An arginine on a loop of sulredoxin, the target, stood at the center of this site, approached by both chains of an antibody Fv. Every structure and outcome described here was computed, and none rests on a binding measurement.

Target sequence: MVKTVVCLTSEVLPGSMRSVEVIGRSVLVVNVEGTFYAIDGICSHGLADLSRGKLEGHILQCPRHEARFDVRNGKVLSGPVAIEGRAWDLRTYPVFVEKGCLTVDV

Starting Fv: VH: QVQLVQSGAEVKKPGASVKVSCKAFGYTFTSYNLHWVRQAPGQGLEWVGWINGYNGRTNYAQKFQGRVTMTRDTSISTAYMELSRLRSDDTAVYYCARELGDYYGLDIWGQGTMVTVSS VL: DIQMTQSPSSVSASVGDRVTIACRASESVFGALNWYQQRPGKAPQLLIYAANKLHSGVPSRFSGSGSGTDFTLTINSLQPEDFATYYCQQDFREPLTFGGGTKLEIK

Computed backbone of the complex, before any changes:
Amino acid sequence: MVKTVVCLTSEVLPGSMRSVEVIGRSVLVVNVEGTFYAIDGICSHGLADLSRGKLEGHILQCPRHEARFDVRNGKVLSGPVAIEGRAWDLRTYPVFVEKGCLTVDV
Amino acid sequence: QVQLVQSGAEVKKPGASVKVSCKAFGYTFTSYNLHWVRQAPGQGLEWVGWINGYNGRTNYAQKFQGRVTMTRDTSISTAYMELSRLRSDDTAVYYCARELGDYYGLDIWGQGTMVTVSS
Amino acid sequence: DIQMTQSPSSVSASVGDRVTIACRASESVFGALNWYQQRPGKAPQLLIYAANKLHSGVPSRFSGSGSGTDFTLTINSLQPEDFATYYCQQDFREPLTFGGGTKLEIK
Repeated sequence: MVKTVVCLTSEVLPGSMRSVEVIGRSVLVVNVEGTFYAIDGICSHGLADLSRGKLEGHILQCPRHEARFDVRNGKVLSGPVAIEGRAWDLRTYPVFVEKGCLTVDV
Repeated sequence: QVQLVQSGAEVKKPGASVKVSCKAFGYTFTSYNLHWVRQAPGQGLEWVGWINGYNGRTNYAQKFQGRVTMTRDTSISTAYMELSRLRSDDTAVYYCARELGDYYGLDIWGQGTMVTVSS
Repeated sequence: DIQMTQSPSSVSASVGDRVTIACRASESVFGALNWYQQRPGKAPQLLIYAANKLHSGVPSRFSGSGSGTDFTLTINSLQPEDFATYYCQQDFREPLTFGGGTKLEIK
């Protein structure tokens, strides 16, 4: 696990998310009503960019097959709409706020 | 035998519409996204969009938004792509292609449908 | 949109040669990179998905490598049936985009 400063807290507004790359991994930082979470930025069903998905509250929907995840814990809430294939829980990463900076432990 | 079979070649005038069909065989149609990809004569491949076989949700490349409509009929395992307001640069072979279940590669392709737009 | 650049645009090689084809993405697609073979007058066929996974039924002389922005398709011990055009394609972000193709000609 590697701790990395990924952005400023001001760069991820409430209800928004930001894709960052940490040591070759796509990480998605999400602001849910002032609380920051970090999860894998790539859909577990396939390799789609979750930063292009739809975020409603704490629920993130993949843009390709509509798998849905709880960003607070990475849990899959519903699998892809197409029956073939599965989505799995996303990896979560510890997030720290220090002096207006977001640090993610990957 | 997993197979996608497309409708025959079409010749259209500018301003017309075309509707291409793609019938699936040998797999559960509702379990996959189906993509449409076109190739102008002597040129490379261009993604048009996809349709979800189960719920009919679509996603189109922005350049086709407003001109393309993708539909499907699950009772006959068939997808359709309709392109309206045709112009000469829509002349291409149009392929349907099935998406892999666990990944997004396009593993099964139809034979292609030539659409020629000429005055 | 993510632009995919292939090189070379064409290559001539002999049976038994090792051939490499490069593909570069304008921004990271991580591992979301596919390779297709298209023979003249035919639909494309999937060779490699997820950068390095060999599609079922594809000969083991084909391999893919790379991640991020730089990817390579390798054909070890080129065979006469490998005459075709090869396309890379990213599926990380819509619109899905293809490279311009590499035409492989057998000497």

Numbering runs sequentially along each chain rather than by an antibody scheme. Binder residues are marked heavy or light, and all others belong to the target.

At the start, that arginine, R64, formed salt bridges with heavy E99 and light E94, hydrogen-bonded to the backbone of light D91, and lay against heavy W50 and heavy Y104. Its neighbor H65 hydrogen-bonded to heavy N33 and heavy E99. CDR-H3 and the light chain shared the loop from H45 to D49, while CDR-H1 and CDR-H2 extended toward E84, V81 and E66.

## Variant 1: heavy 102

Heavy D102→Q, in CDR-H3, ranked better than the starting design and became the running best. The aspartate had only grazed the target. Glutamine rested against H45 and hydrogen-bonded to the backbones of H45 and R86, while heavy Y104 gained a bond to the G46 backbone. A longer, neutral amide probably suited these exposed backbone groups because it can donate hydrogen bonds as well as accept them.

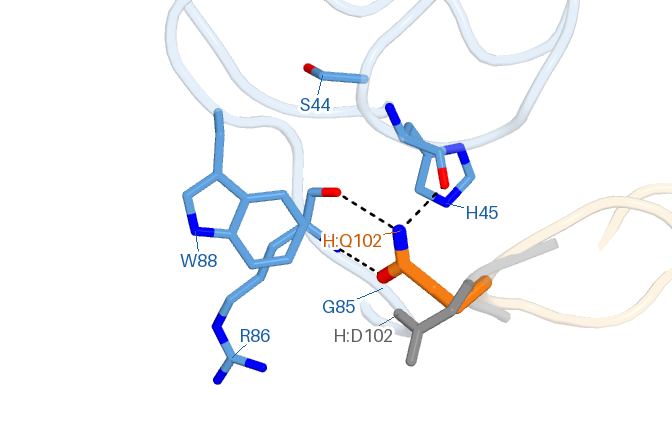
Heavy D102→Q, with the old side chain in gray, the new one in orange, and target residues including H45, R86 and W88 in blue. Each close-up shows one of several predicted models, with close polar atoms joined by dashes; the description keeps to bonds found in a majority of the models.

## Variant 2: across the heavy loops

Heavy N33→I, heavy Y54→G, heavy Q102→L and heavy Y103→F together ranked far worse than the running best. No reliable complex emerged, so the new contacts were unknown. The side chains that had hydrogen-bonded to H65, H45 and R86 were replaced by hydrocarbons, a plausible cost, though this combination could not single out a cause.

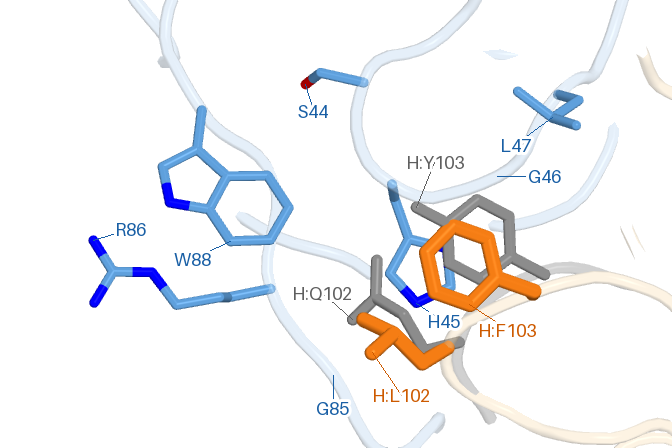
Heavy Q102→L and heavy Y103→F near target H45, L47 and R86.

## Variant 3: heavy 99

Heavy E99→Y, in CDR-H3, brought a large predicted loss. Glutamate had paired with R64 and hydrogen-bonded to H65, whereas the tyrosine variant could not be placed with confidence. A bulky, uncharged ring presumably fitted poorly beside those two polar residues.

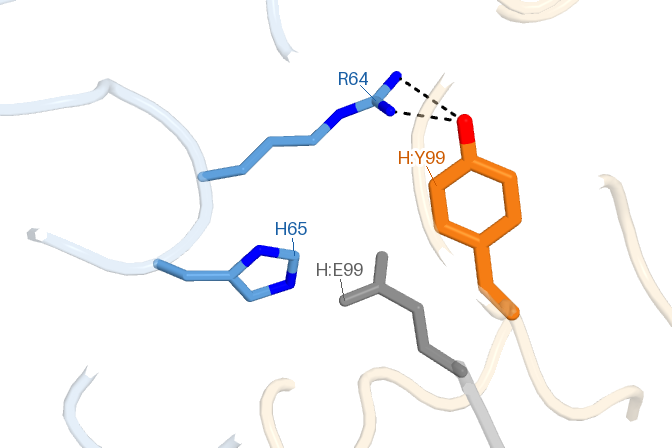
Heavy E99→Y beside target R64 and H65.

## Variant 4: light 93

Light R93→M, in CDR-L3, underperformed badly in silico. The arginine had formed a salt bridge with D49 while lying against the like-charged R52. Methionine would remove both attraction and repulsion, and the result suggested that the attraction mattered more, although the modelled complex was too uncertain to show this.

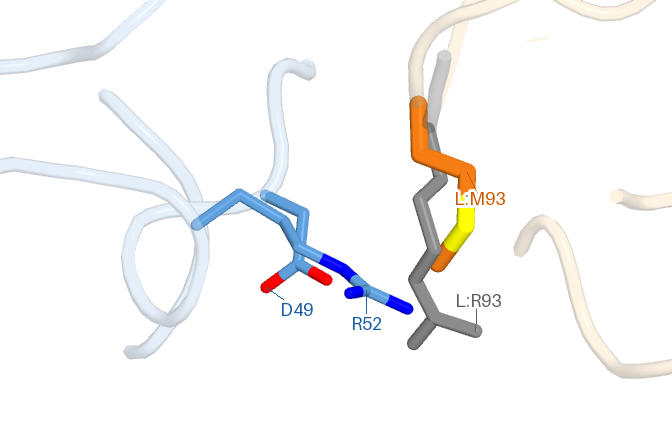
Light R93→M with target D49 and R52.

## Variant 5: CDR-H2, CDR-H3 and CDR-L1

The combination of heavy Y54→I, heavy G101→H, heavy Y104→Q and light F30→Q was expected to reduce affinity sharply, and it left the binding geometry unresolved. Heavy Y104 had covered G46 to A48, R64 and H65, and light F30 had spread over a patch including E21, S26 and I42. Losing either ring may have hurt, as may adding bulk where the heavy G101 backbone bonded to H45.

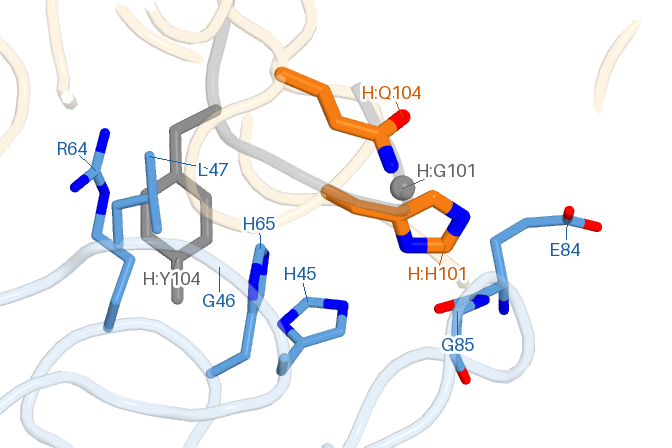
Heavy Y104→Q and heavy G101→H, laid onto the earlier design's pose near target H45, R64 and H65.

## Variant 6: heavy 54

Heavy Y54→M, in CDR-H2, ranked about level with the running best and was not kept. Tyrosine had brushed V81, and methionine settled against A82 instead. Exchanging one modest contact for another at this edge of the site apparently made little difference.

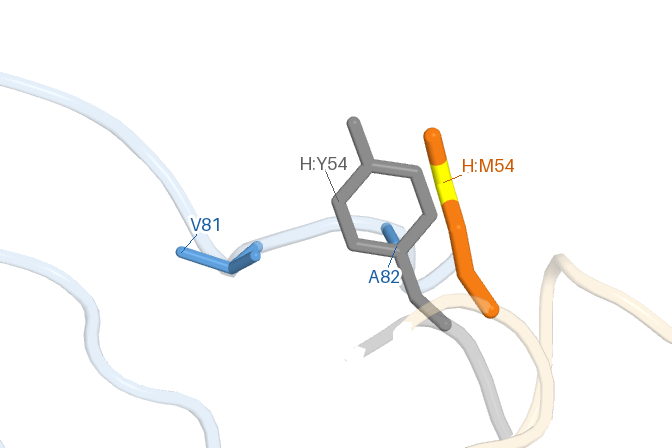
Heavy Y54→M next to target V81 and A82.

## Variant 7: heavy 104

With heavy Y104→R, the design ranked far worse. Tyrosine had fitted between the G46 to A48 segment and the R64 and H65 pair, while the arginine variant gave no dependable arrangement. Placing a positive charge beside R64, on a partly nonpolar surface, was the likely problem.

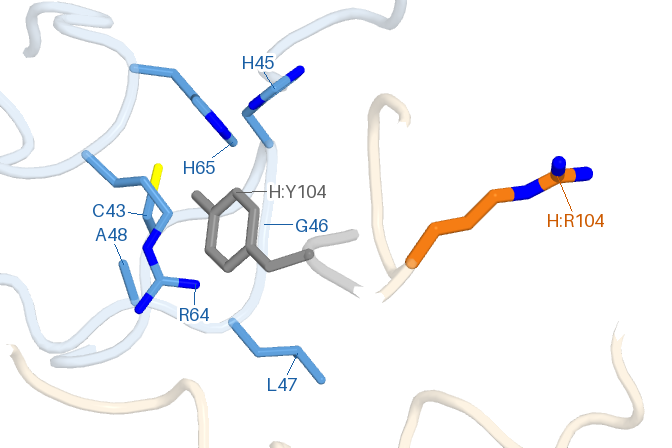
Heavy Y104→R among target G46, L47, R64 and H65.

## Variant 8: heavy 102

Heavy Q102→L on its own produced a large predicted loss, with no trustworthy complex to inspect. Leucine is close to glutamine in size, but its side chain cannot hydrogen-bond to the H45 and R86 backbones. The position therefore seemed to need polarity, and this substitution could have been enough to sink variant 2.

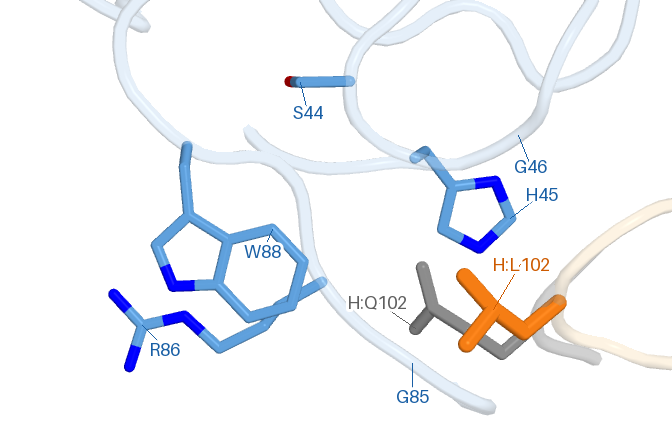
Heavy Q102→L near target H45, R86 and W88.

## Variant 9: heavy 102

Heavy Q102→T ranked worse than the running best. Threonine only skimmed H45, E84 and G85, giving up glutamine's hydrogen bonds, and heavy Y104 lost its bond to G46. As with the original aspartate, polarity appeared insufficient without the length to reach the target's backbone.

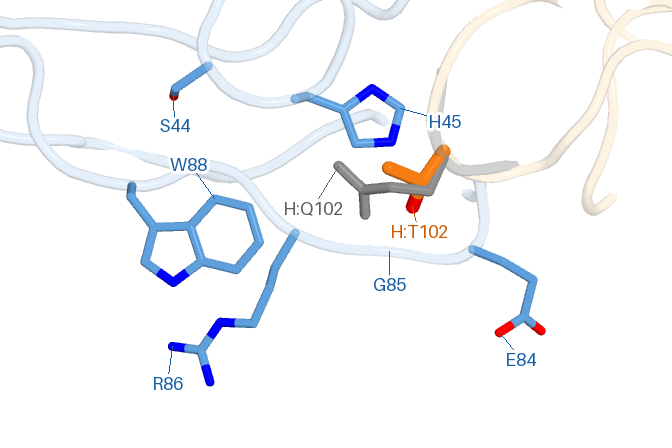
Heavy Q102→T with target H45, E84, G85 and R86.

## Variant 10: across the heavy loops

Heavy N33→Y, heavy Y54→G, heavy N55→S and heavy Q102→R underperformed by a wide margin in silico, and their contacts could not be assigned. The two CDR-H2 residues had made only glancing contact. Suspicion thus fell more on the large side chains replacing heavy N33 and heavy Q102, both hydrogen-bonding amides, but neither substitution was tested alone.

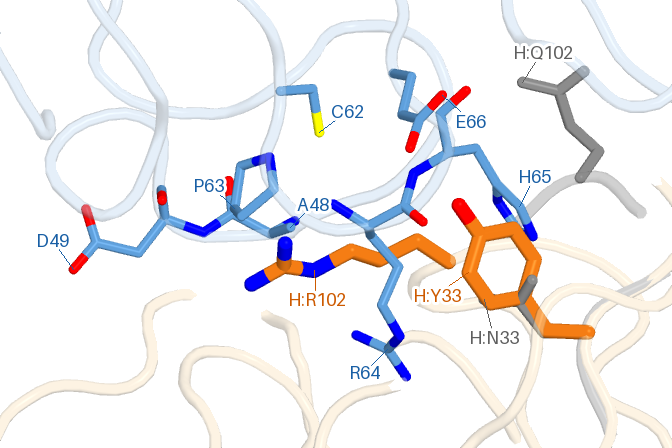
Heavy Q102→R and heavy N33→Y, overlaid on the earlier design's pose with target P63, R64, H65 and E66.

## Variant 11: CDR-H2, CDR-H3 and CDR-L3

Together, heavy W50→Q, heavy N52→I, heavy Y103→E and light F92→K were expected to reduce affinity greatly. The Fv found no convincing position on the target. Heavy W50 had lain against R64, heavy Y103 against L47, and light F92 against I42, A48 and D49. Replacing these rings with polar or charged groups probably left nonpolar surface poorly covered.

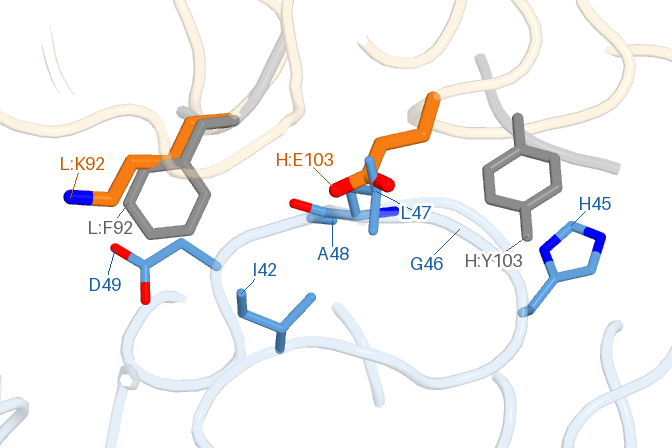
Light F92→K and heavy Y103→E, placed on the earlier design's pose near target I42, L47, A48 and D49.

## Variant 12: CDR-H1, CDR-H3 and CDR-L3

A variant carrying heavy S31→N, heavy N33→D, heavy G101→Y and light F92→H ranked far worse and yielded no reliable structure. It put a charge on a partner of H65, added a ring where glycine had approached H45, and made the group against I42 and A48 more polar. Any of these might have contributed.

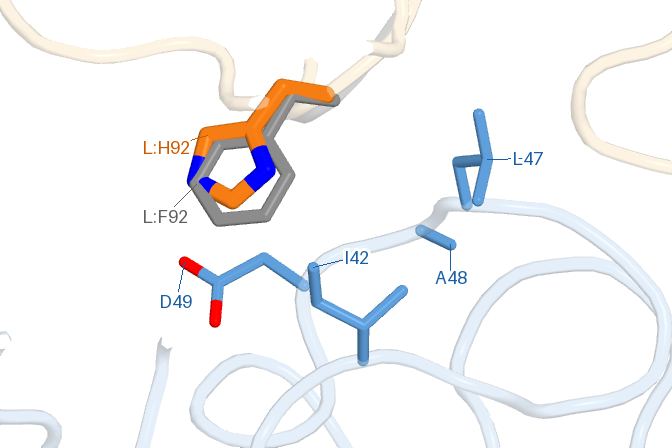
Light F92→H, superimposed on the earlier design's pose beside target I42, L47, A48 and D49.

## Variant 13: heavy 104

Heavy Y104→L outperformed the running best in silico and was carried forward alongside heavy Q102. Of the tyrosine's partners, leucine kept only R64, which gained a hydrogen bond to the backbone of light F92. Meanwhile heavy E99 lost its salt bridge to R64, heavy N33 its bond to H65, and heavy Y32 its contact with E84.

These contacts did not readily explain the gain. A smaller, neutral side chain may have let R64 settle more comfortably against the light chain.

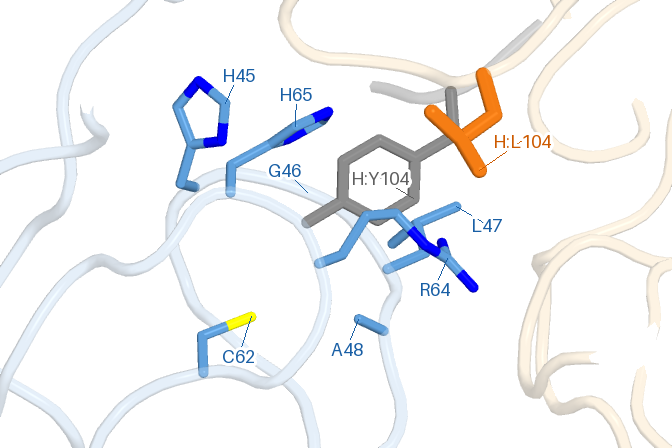
Heavy Y104→L among target G46, L47, R64 and H65.

## Variant 14: heavy 55

Heavy N55→Y, in CDR-H2, gave a predicted loss against the new running best. Asparagine had hardly reached E66 and V81. Tyrosine made firmer contact with V81, but the neighboring heavy Y54, which by now leaned on that valine, lost its hold on it. The adjacent rings may have competed for one small nonpolar patch.

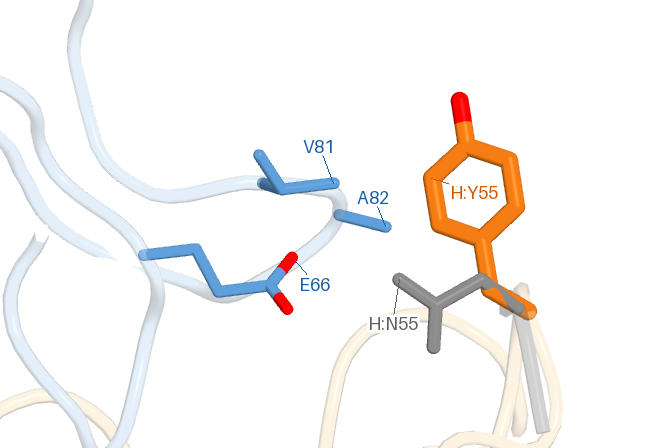
Heavy N55→Y near target E66, V81 and A82.

## Variant 15: CDR-H3, CDR-L1 and CDR-L3

Heavy Y103→I, light S28→T, light A32→S and light L96→G ranked far worse as a set, with no credible docking to examine. Heavy Y103 and light A32 had both lain against L47, so reshaping one and making the other polar may have spoiled its nonpolar surroundings. Glycine at light 96 could also have loosened CDR-L3 near R64.

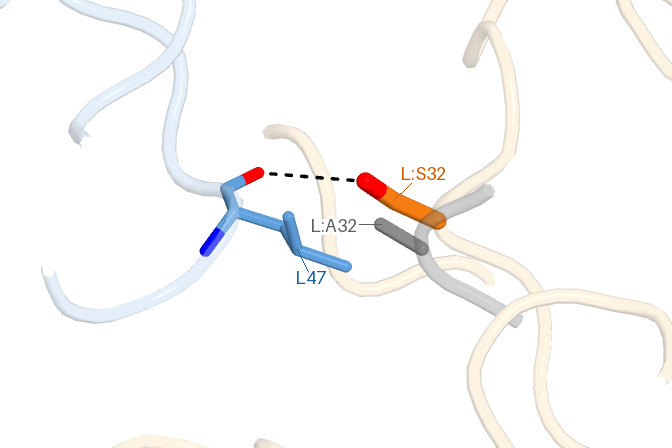
Light A32→S beside target L47.

## Variant 16: CDR-H2, CDR-H3 and CDR-L3

Combining heavy N55→V, heavy Y103→V, heavy L104→E and light L96→E led to a large predicted loss. Both new glutamates nevertheless formed salt bridges with R64, and heavy E104 also bonded to the L47 backbone. Heavy V55 met V81 as heavy Y54 left it, heavy V103 failed to keep the contact with L47, and light F92 lost its backbone bond to R64.

Burying more acids near heavy E99 and light E94 may have cost more in repulsion and lost hydration than the bridges returned. Poorer coverage of L47 was another possible cause.

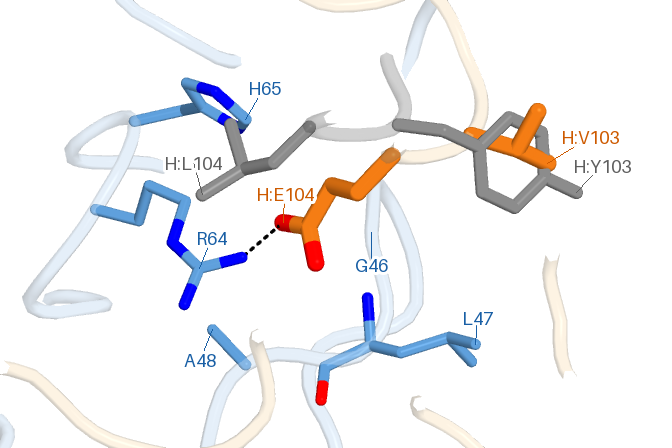
Heavy L104→E and heavy Y103→V with target L47, R64 and H65.

## Variant 17: CDR-H2, CDR-H3 and CDR-L1

Heavy N55→H, heavy G101→Y, heavy Q102→N and light A32→S strongly underperformed in silico, leaving the interface undefined. Asparagine may have been too short to preserve glutamine's bond to the H45 backbone. Every variant that enlarged heavy G101 fared badly, but always with other substitutions, so crowding there remained an inference.

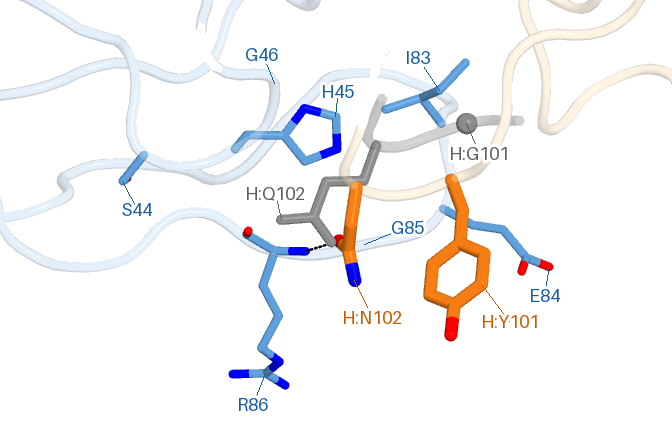
Heavy Q102→N and heavy G101→Y near target H45, E84 and R86.

## Variant 18: CDR-H1, CDR-H2 and CDR-L1

Heavy N33→M, heavy Y54→I, heavy N55→Y and light G31→L were together expected to enhance affinity, and all were kept. Heavy M33 nestled against H65, which the asparagine had by then scarcely touched. Heavy Y55 took up V81 as heavy I54 drew back, and light L31, like the glycine before it, only grazed L47. Heavy Y32 regained E84, while light F92 lost I42.

Heavy N55→Y had ranked worse alone. A smaller neighbor may have made room for it, or the other substitutions may have outweighed its cost.

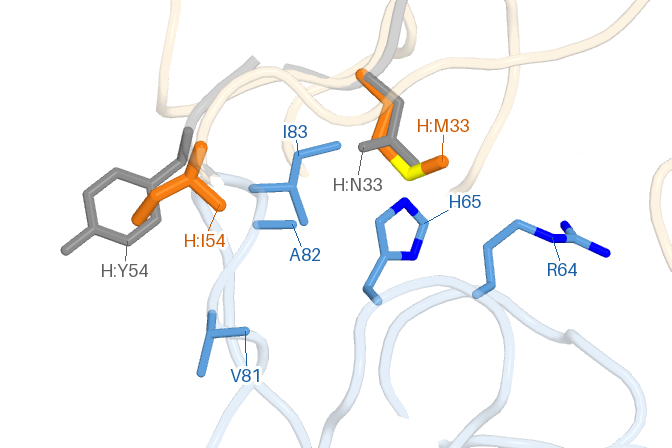
Heavy N33→M and heavy Y54→I with target H65, V81 and A82.

## The resulting design

Variant 18 was the overall best and ranked far better than the start, although its interface was predicted with only moderate confidence. It carried heavy N33→M, heavy Y54→I, heavy N55→Y, heavy D102→Q, heavy Y104→L and light G31→L.

Final Fv: VH: QVQLVQSGAEVKKPGASVKVSCKAFGYTFTSYMLHWVRQAPGQGLEWVGWINGIYGRTNYAQKFQGRVTMTRDTSISTAYMELSRLRSDDTAVYYCARELGQYLGLDIWGQGTMVTVSS VL: DIQMTQSPSSVSASVGDRVTIACRASESVFLALNWYQQRPGKAPQLLIYAANKLHSGVPSRFSGSGSGTDFTLTINSLQPEDFATYYCQQDFREPLTFGGGTKLEIK

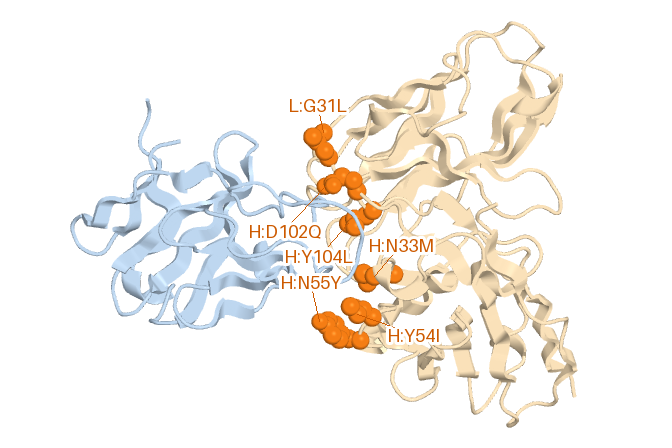
The whole final complex, with the target in pale blue, the binder in pale orange, and side chains that differ from the start as orange spheres.

## What the predictions favored

The predictions favored holding R64 with an acid at light 94, the backbones of light D91 and light F92, and a compact nonpolar leucine at heavy 104. They also favored glutamate at heavy 99 facing H65, arginine at light 93 facing D49, and glutamine at heavy 102, long and polar enough to bond to the H45 and R86 backbones. Single substitutions supported the choices at heavy 99, 102 and 104 and light 93, whereas light 91 and 94 were never varied.

With less certainty, they favored nonpolar cover around this core: heavy Y103 and light A32 on L47, light F30 on I42, light F92 on A48, heavy M33 on H65, and one CDR-H2 tyrosine on V81, with glycine retained at heavy 101. The modelled results argued against a short or nonpolar side chain at heavy 102, a positive charge at heavy 104, adjacent tyrosines at heavy 54 and 55 and, more tentatively, extra acids crowded around R64.